# Substitutions in a minibinder against arsenate reductase

Our target was arsenate reductase from Pseudomonadota.

Target sequence: MVAKTDDPATATIRGNHPGHNDGEGQAMTVTIYHNPGCGTSRAVLALIEEAGHKPVIIEYMKTPLTRPKLSGLLHRMNGSAQDLLRRKGPAYEQSGLDRPNLSEEEILTAILAEPALLNRPIVDTPLGVKLCRPAETVLAILPPAPVAENTN

Starting minibinder: QEFEEAEEEEEYLKREFERMIKRVIRRMLEYYADEEDGGKEGREQLARNIKAYIARVDYYLEERLERIRRRRRRQQ

In silico complex, binder last:
Amino acid sequence: MVAKTDDPATATIRGNHPGHNDGEGQAMTVTIYHNPGCGTSRAVLALIEEAGHKPVIIEYMKTPLTRPKLSGLLHRMNGSAQDLLRRKGPAYEQSGLDRPNLSEEEILTAILAEPALLNRPIVDTPLGVKLCRPAETVLAILPPAPVAENTN
Amino acid sequence: QEFEEAEEEEEYLKREFERMIKRVIRRMLEYYADEEDGGKEGREQLARNIKAYIARVDYYLEERLERIRRRRRRQQ
């Protein structure tokens, strides 16, 4: 008996029932919330591209996230807002956020006001959303890249 | 890509999925050559993530191969 993850079907469950999803690859969008100045962010982007994806790249320092988008990412991460807060660098050191009982609302509000407080990179795929620190974390949610069939 | 025989199509898929895995593994090795790992716990998490990715790729390869085989059966 070959050991597998709990259920490969669980890792690949994407509902085909609501409406019709006849096109291959259209549900395989990979998005990275990227900072080019961050080594981990560059490493994750490189992994995504080497796997064969053409990701949507959001440079959140230039195009800041909206509150609905940031909240949606957090919900899908199944994690704590505490993980979203980057606890390094001048923005954090000047923020007054070095206390243990920060609420989710406080953290999101601070990040929206100062994008440098967002931990990174965040990757969003059909398999989930993760803060990819360390970089290999992305492999937990990276689907196989599309490979052509009889396309002529 | 256009293939005249199913065997050629299957071989193409196997090679493409193998290349995909190899590129990812090579990139991981290059990354860790330049960075400190996370100790034992970090190496174990890395191994789990790599295994999960490989299993996912293998599952999708098997699914694609079965589609080719079903197509052949319908054309008979």

Every structure and binding change we will discuss was predicted by computer rather than measured.

## Trial 1: Q45R

The predicted effect of Q45R on binding was strongly positive. On the binder's second helix, Q45 had made no lasting contact. Arginine lay against the target's P134 and formed a salt bridge with its E136, suggesting that a long, positive side chain suited this acidic spot. This variant became the working design.

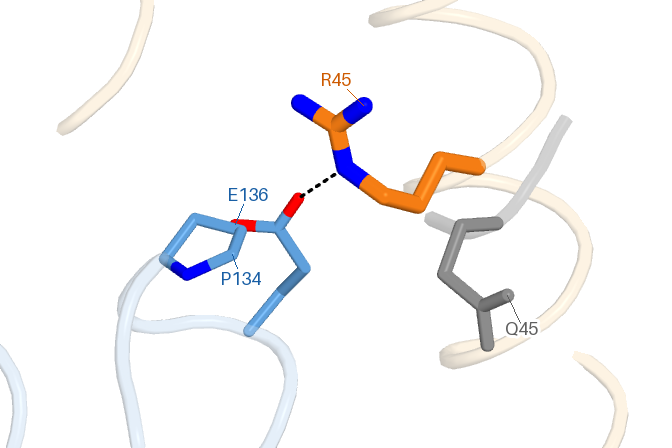
Q45R near the target's P134 and E136, with the old side chain gray, the new one orange and target residues blue. Here and below, any dashes link polar atoms that lie close in one sampled model; the text goes by what most predictions agree on, which may be fewer bonds.

## Trial 2: R27T

The R27T variant was predicted to bind much worse. On the binder's first helix, R27 had rested against the target's L47 and E50. Threonine kept both neighbors and added A46, so contacts alone did not explain the drop. Perhaps losing positive charge near E50 mattered, or threonine's branched side chain suited the helix poorly. We kept arginine.

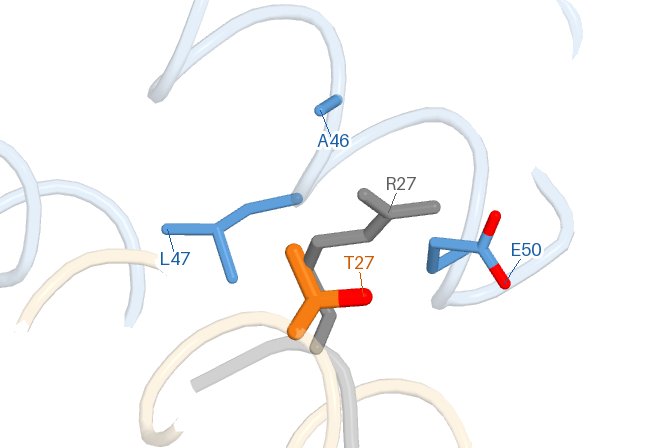
R27T beside the target's A46, L47 and E50.

## Trial 3: E9H, M20F and Y53I

Together, E9H, M20F and Y53I were highly detrimental to modelled binding. Previously, binder E9 had touched the target's N150, M20 its P144 and A145, and Y53 its L139 and L142. The variant could not be placed reliably, so we had no new contacts to read. Reshaping two hydrophobic contacts may have spoiled the fit, but no single substitution could be blamed. None was kept.

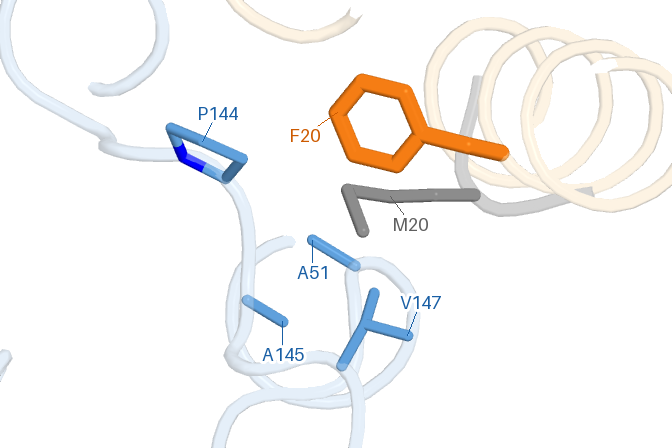
M20F, with the variant laid onto the earlier design's pose, near the target's A51, P144, A145 and V147.

## Trial 4: L13F

L13F had a negative effect on predicted binding. Leucine, on the first helix, had only grazed the target's V147. Phenylalanine made fuller contact, but binder R23 stopped resting against the target's E50. The ring may have nudged the helix, although the cause was uncertain. Leucine stayed.

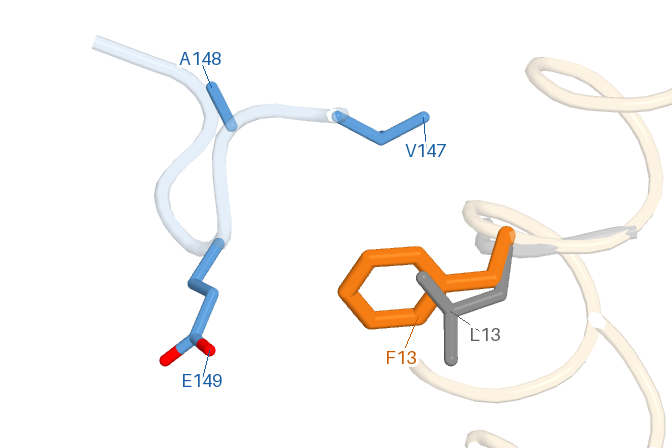
L13F beside the target's V147, A148 and E149.

## Trial 5: E9K, F17Y and N49L

The variant carrying E9K, F17Y and N49L was predicted to bind better. Binder position 9 traded contact with the target's N150 for a salt bridge with E149, while Y17 kept phenylalanine's contacts with target P144 and V147. On the second helix, L49 retained asparagine's contacts with target E136 and L139 and added A140. Elsewhere, binder R67 paired with target D22, and R45 left target P134.

Opposite charges and a more hydrophobic contact could both have helped, but we could not divide the credit. All three substitutions entered the working design.

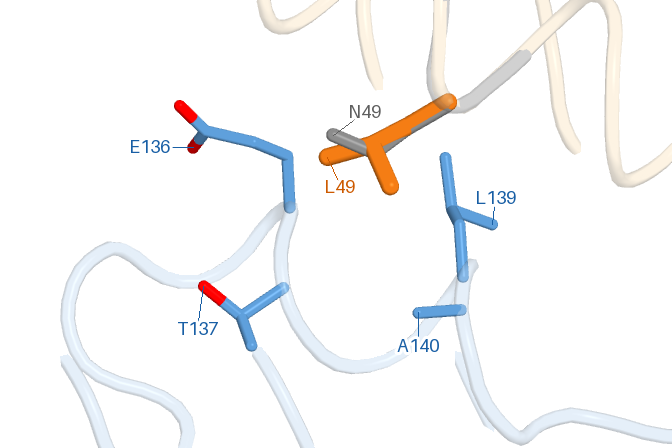
N49L, with the old binder laid onto the new pose, near the target's E136, T137, L139 and A140.

## Trial 6: M20R, D34N and R67S

The computed effect of M20R, D34N and R67S on binding was neutral. Binder M20 had lain against the target's P144 and A145. Arginine instead touched A51 and G52 and hydrogen-bonded to the backbone of A145 and P146. Binder position 34 made no stable contact in either form, and S67 gave up the salt bridge with target D22. Gains and losses may have cancelled, and the working design stood.

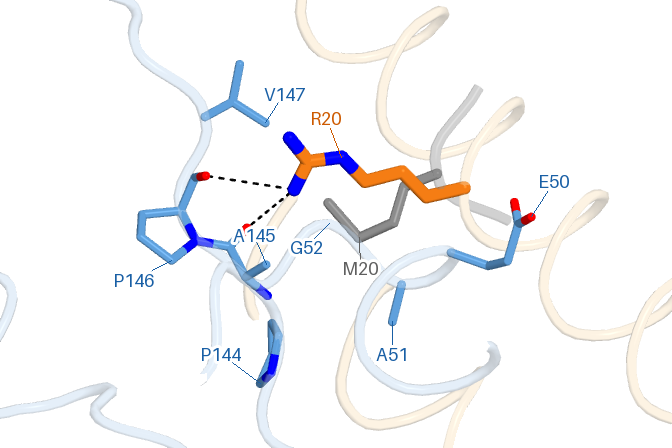
M20R among the target's E50, A51, G52 and P144 through V147.

## Trial 7: R67S

On its own, R67S had a neutral effect on predicted binding. Serine, late in the second helix, again lost the bridge to the target's D22, while binder R27 gained one with target E50. The D22 pairing therefore seemed dispensable, or easily offset. We did not carry serine forward.

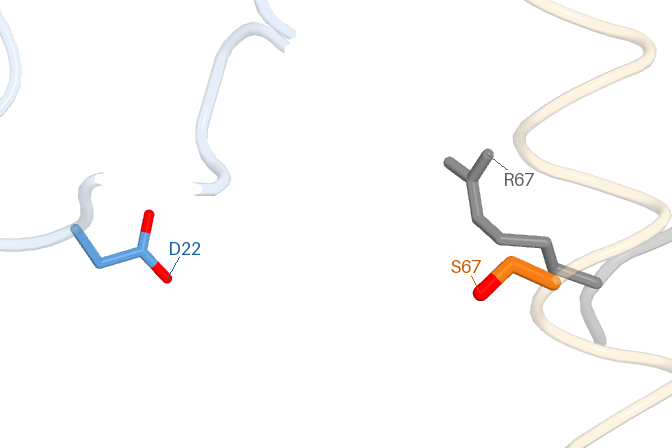
R67S near the target's D22.

## Trial 8: Y59A

The Y59A variant was predicted to bind about equally well. Neither side chain at this second-helix position held on to the target, so the ring apparently contributed little despite some shuffling of contacts elsewhere. Tyrosine remained.

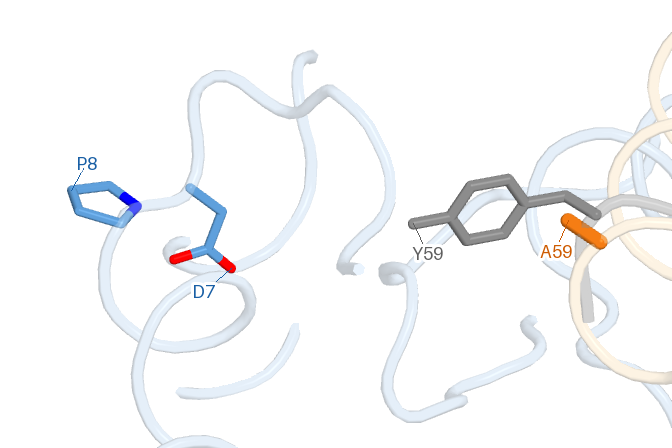
Y59A near the target's D7 and P8.

## Trial 9: E63Q

E63Q was neutral for modelled binding. One turn farther along the binder's helix, neither glutamate nor glutamine engaged the target consistently, which likely explained why removing the charge mattered so little. The working design was unchanged.

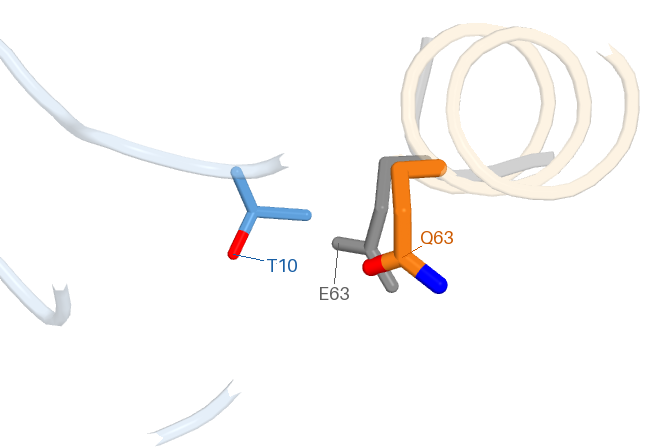
E63Q near the target's T10.

## Trial 10: L49Y

The expected effect of L49Y on binding was neutral. Tyrosine preserved leucine's contacts with the target's E136, L139 and A140 and also reached P8 and T137. The wider footprint brought no clear benefit, suggesting that leucine already covered the useful surface. We kept leucine.

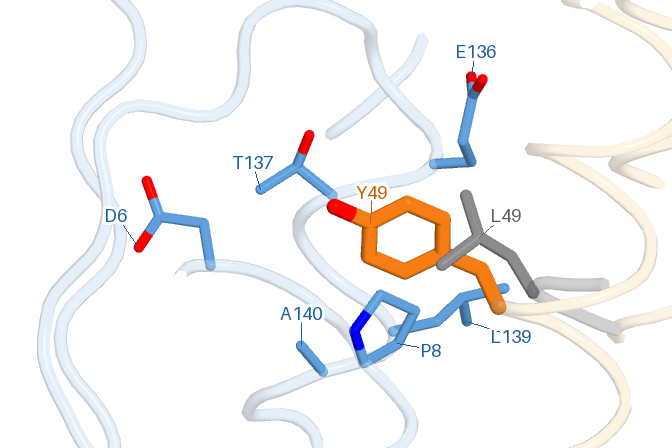
L49Y among the target's D6, P8, E136, T137, L139 and A140.

## Trial 11: L13Y

The L13Y variant was predicted to bind about as well as the working design. Like leucine, tyrosine sat against the target's V147, and it added a hydrogen bond to the backbone of N150. Meanwhile, binder R64 lost its hydrogen bond to the V147 backbone. Tyrosine's hydrogen bonding may have offset a cost of bulk that phenylalanine could not, though the two were tried in different designs. It was not adopted.

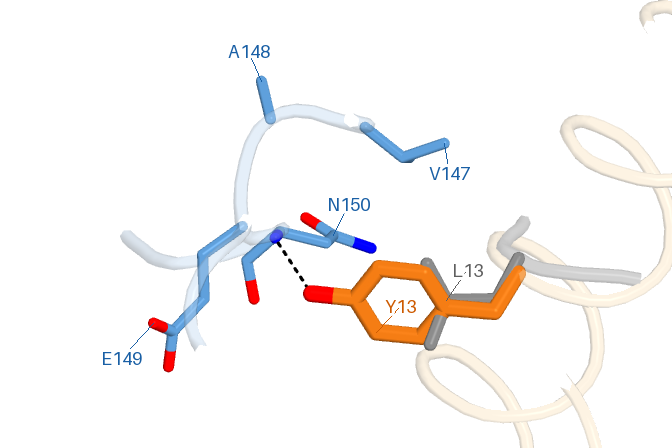
L13Y beside the target's V147, A148, E149 and N150.

## Trial 12: L13K, Y59F and I68L

The combination of L13K, Y59F and I68L was very detrimental to predicted binding. Binder K13 still touched the target's V147, position 59 remained unengaged, and L68 lost isoleucine's faint contact with target E149. Elsewhere, binder M20 came away from target P144 and A145. A charge beside hydrophobic V147 may have been unfavorable, but this trial did not isolate it. We discarded all three.

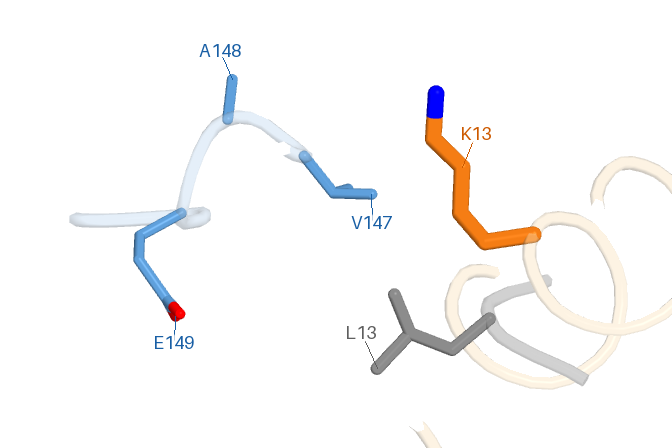
L13K beside the target's V147, A148 and E149.

## Trial 13: L46Y, Y53E and I68L

L46Y, Y53E and I68L together had a strongly negative effect on computed binding. Binder L46 had rested on the target's E136, Y53 had covered L139 and L142, and I68 had brushed E149. No trustworthy arrangement emerged for the variant. Glutamate would be a poor partner for two leucines, making Y53E a plausible but unproven cause. The working design stood.

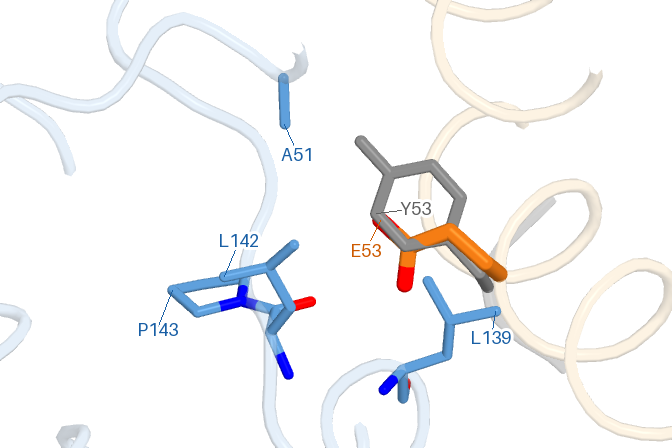
Y53E, with the variant laid onto the earlier design's pose, near the target's A51, L139, L142 and P143.

## Trial 14: M28A

The M28A variant was predicted to bind better. Methionine, on the binder's first helix, had pressed against the target's L47, E136 and L139, whereas alanine only skimmed the two leucines. Binder Y32 also lost its hydrogen bond to target E136.

In exchange, binder M20 reached the target's A51, V24 touched its E50, and R23 formed a salt bridge with that same glutamate. Removing bulk may have let the helix settle more comfortably. This became the working design.

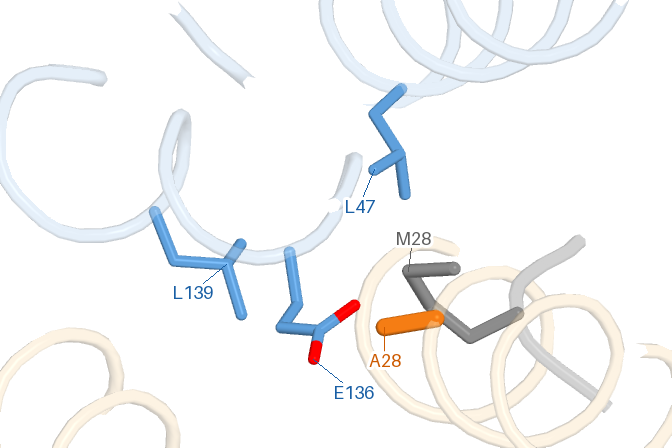
M28A beside the target's L47, E136 and L139.

## Trial 15: M20R

Tried alone, M20R was neutral for modelled binding. Arginine exchanged methionine's contacts with the target's A51 and P144 for a hydrogen bond to the A145 backbone. Binder Y17 gained hydrogen bonds to the target's backbone, while R23 lost one. Polar contacts apparently compensated for hydrophobic ones, and we retained methionine.

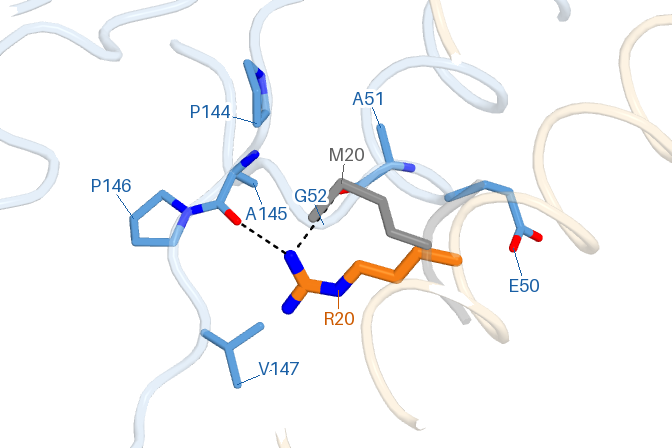
M20R near the target's E50, A51, G52 and P144 through V147.

## Trial 16: Y12H, M20R and K40E

The joint effect of Y12H, M20R and K40E on predicted binding was neutral. Binder Y12 had leaned on the target's E149, while histidine only grazed V147 and A148. Binder R20 kept methionine's contact with target A51, exchanged P144 for G52, and hydrogen-bonded to the A145 backbone. Position 40 made no lasting contact with either charge. The binder shifted on the target without apparent benefit, and none of these was kept.

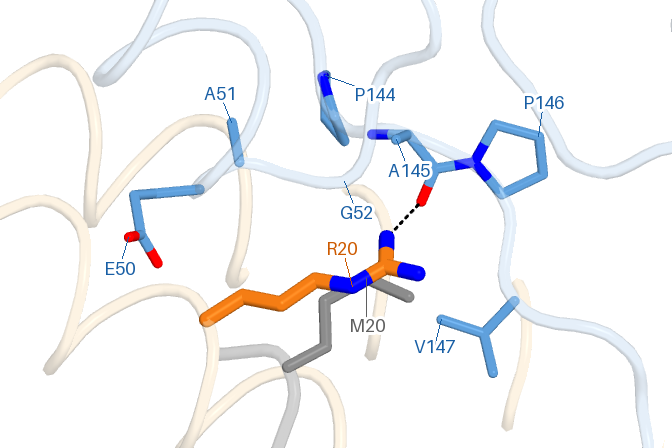
M20R, in the triple variant, near the target's E50, A51, G52 and P144 through V147.

## The final design

The best design came from trial 14 and carried E9K, F17Y, M28A, Q45R and N49L. It was predicted to bind far better than the starting minibinder, with a confidently modelled interface.

Final sequence: QEFEEAEEKEEYLKREYERMIKRVIRRALEYYADEEDGGKEGRERLARLIKAYIARVDYYLEERLERIRRRRRRQQ

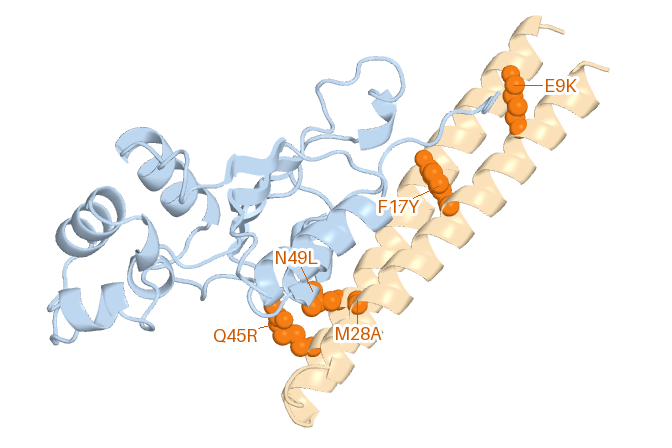
The whole final complex, with the target pale blue, the binder pale orange and side chains differing from the start as orange spheres.

## What this target wants from a binder

The predictions favored positive side chains near the target's glutamates. Arginine at binder position 45 gave the largest single-substitution gain, pairing first with target E136 and, in the final design, hydrogen-bonding to T137. Binder R23 and R27 faced target E50, while R64 and R71 paired with target E149.

They also favored a hydrophobic face, with binder L49 and Y53 against the target's L139, A140 and L142, M20, V57 and Y60 against its P144, and L13 and Y17 against its V147. Binder R56 hydrogen-bonded to the backbone of target L139, A140 and L142. Several of these positions were never varied, so their roles rested on modelled contacts alone.

At position 28, small alanine was preferred to methionine. Arginine at 20, tyrosine at 13 or 49, and the single substitutions at 59, 63 and 67 were tolerated without gain. The predictions argued against threonine at 27 and phenylalanine at 13. More tentatively, since they came only in combinations, they discouraged lysine at 13, leucine at 68 and replacing Y53.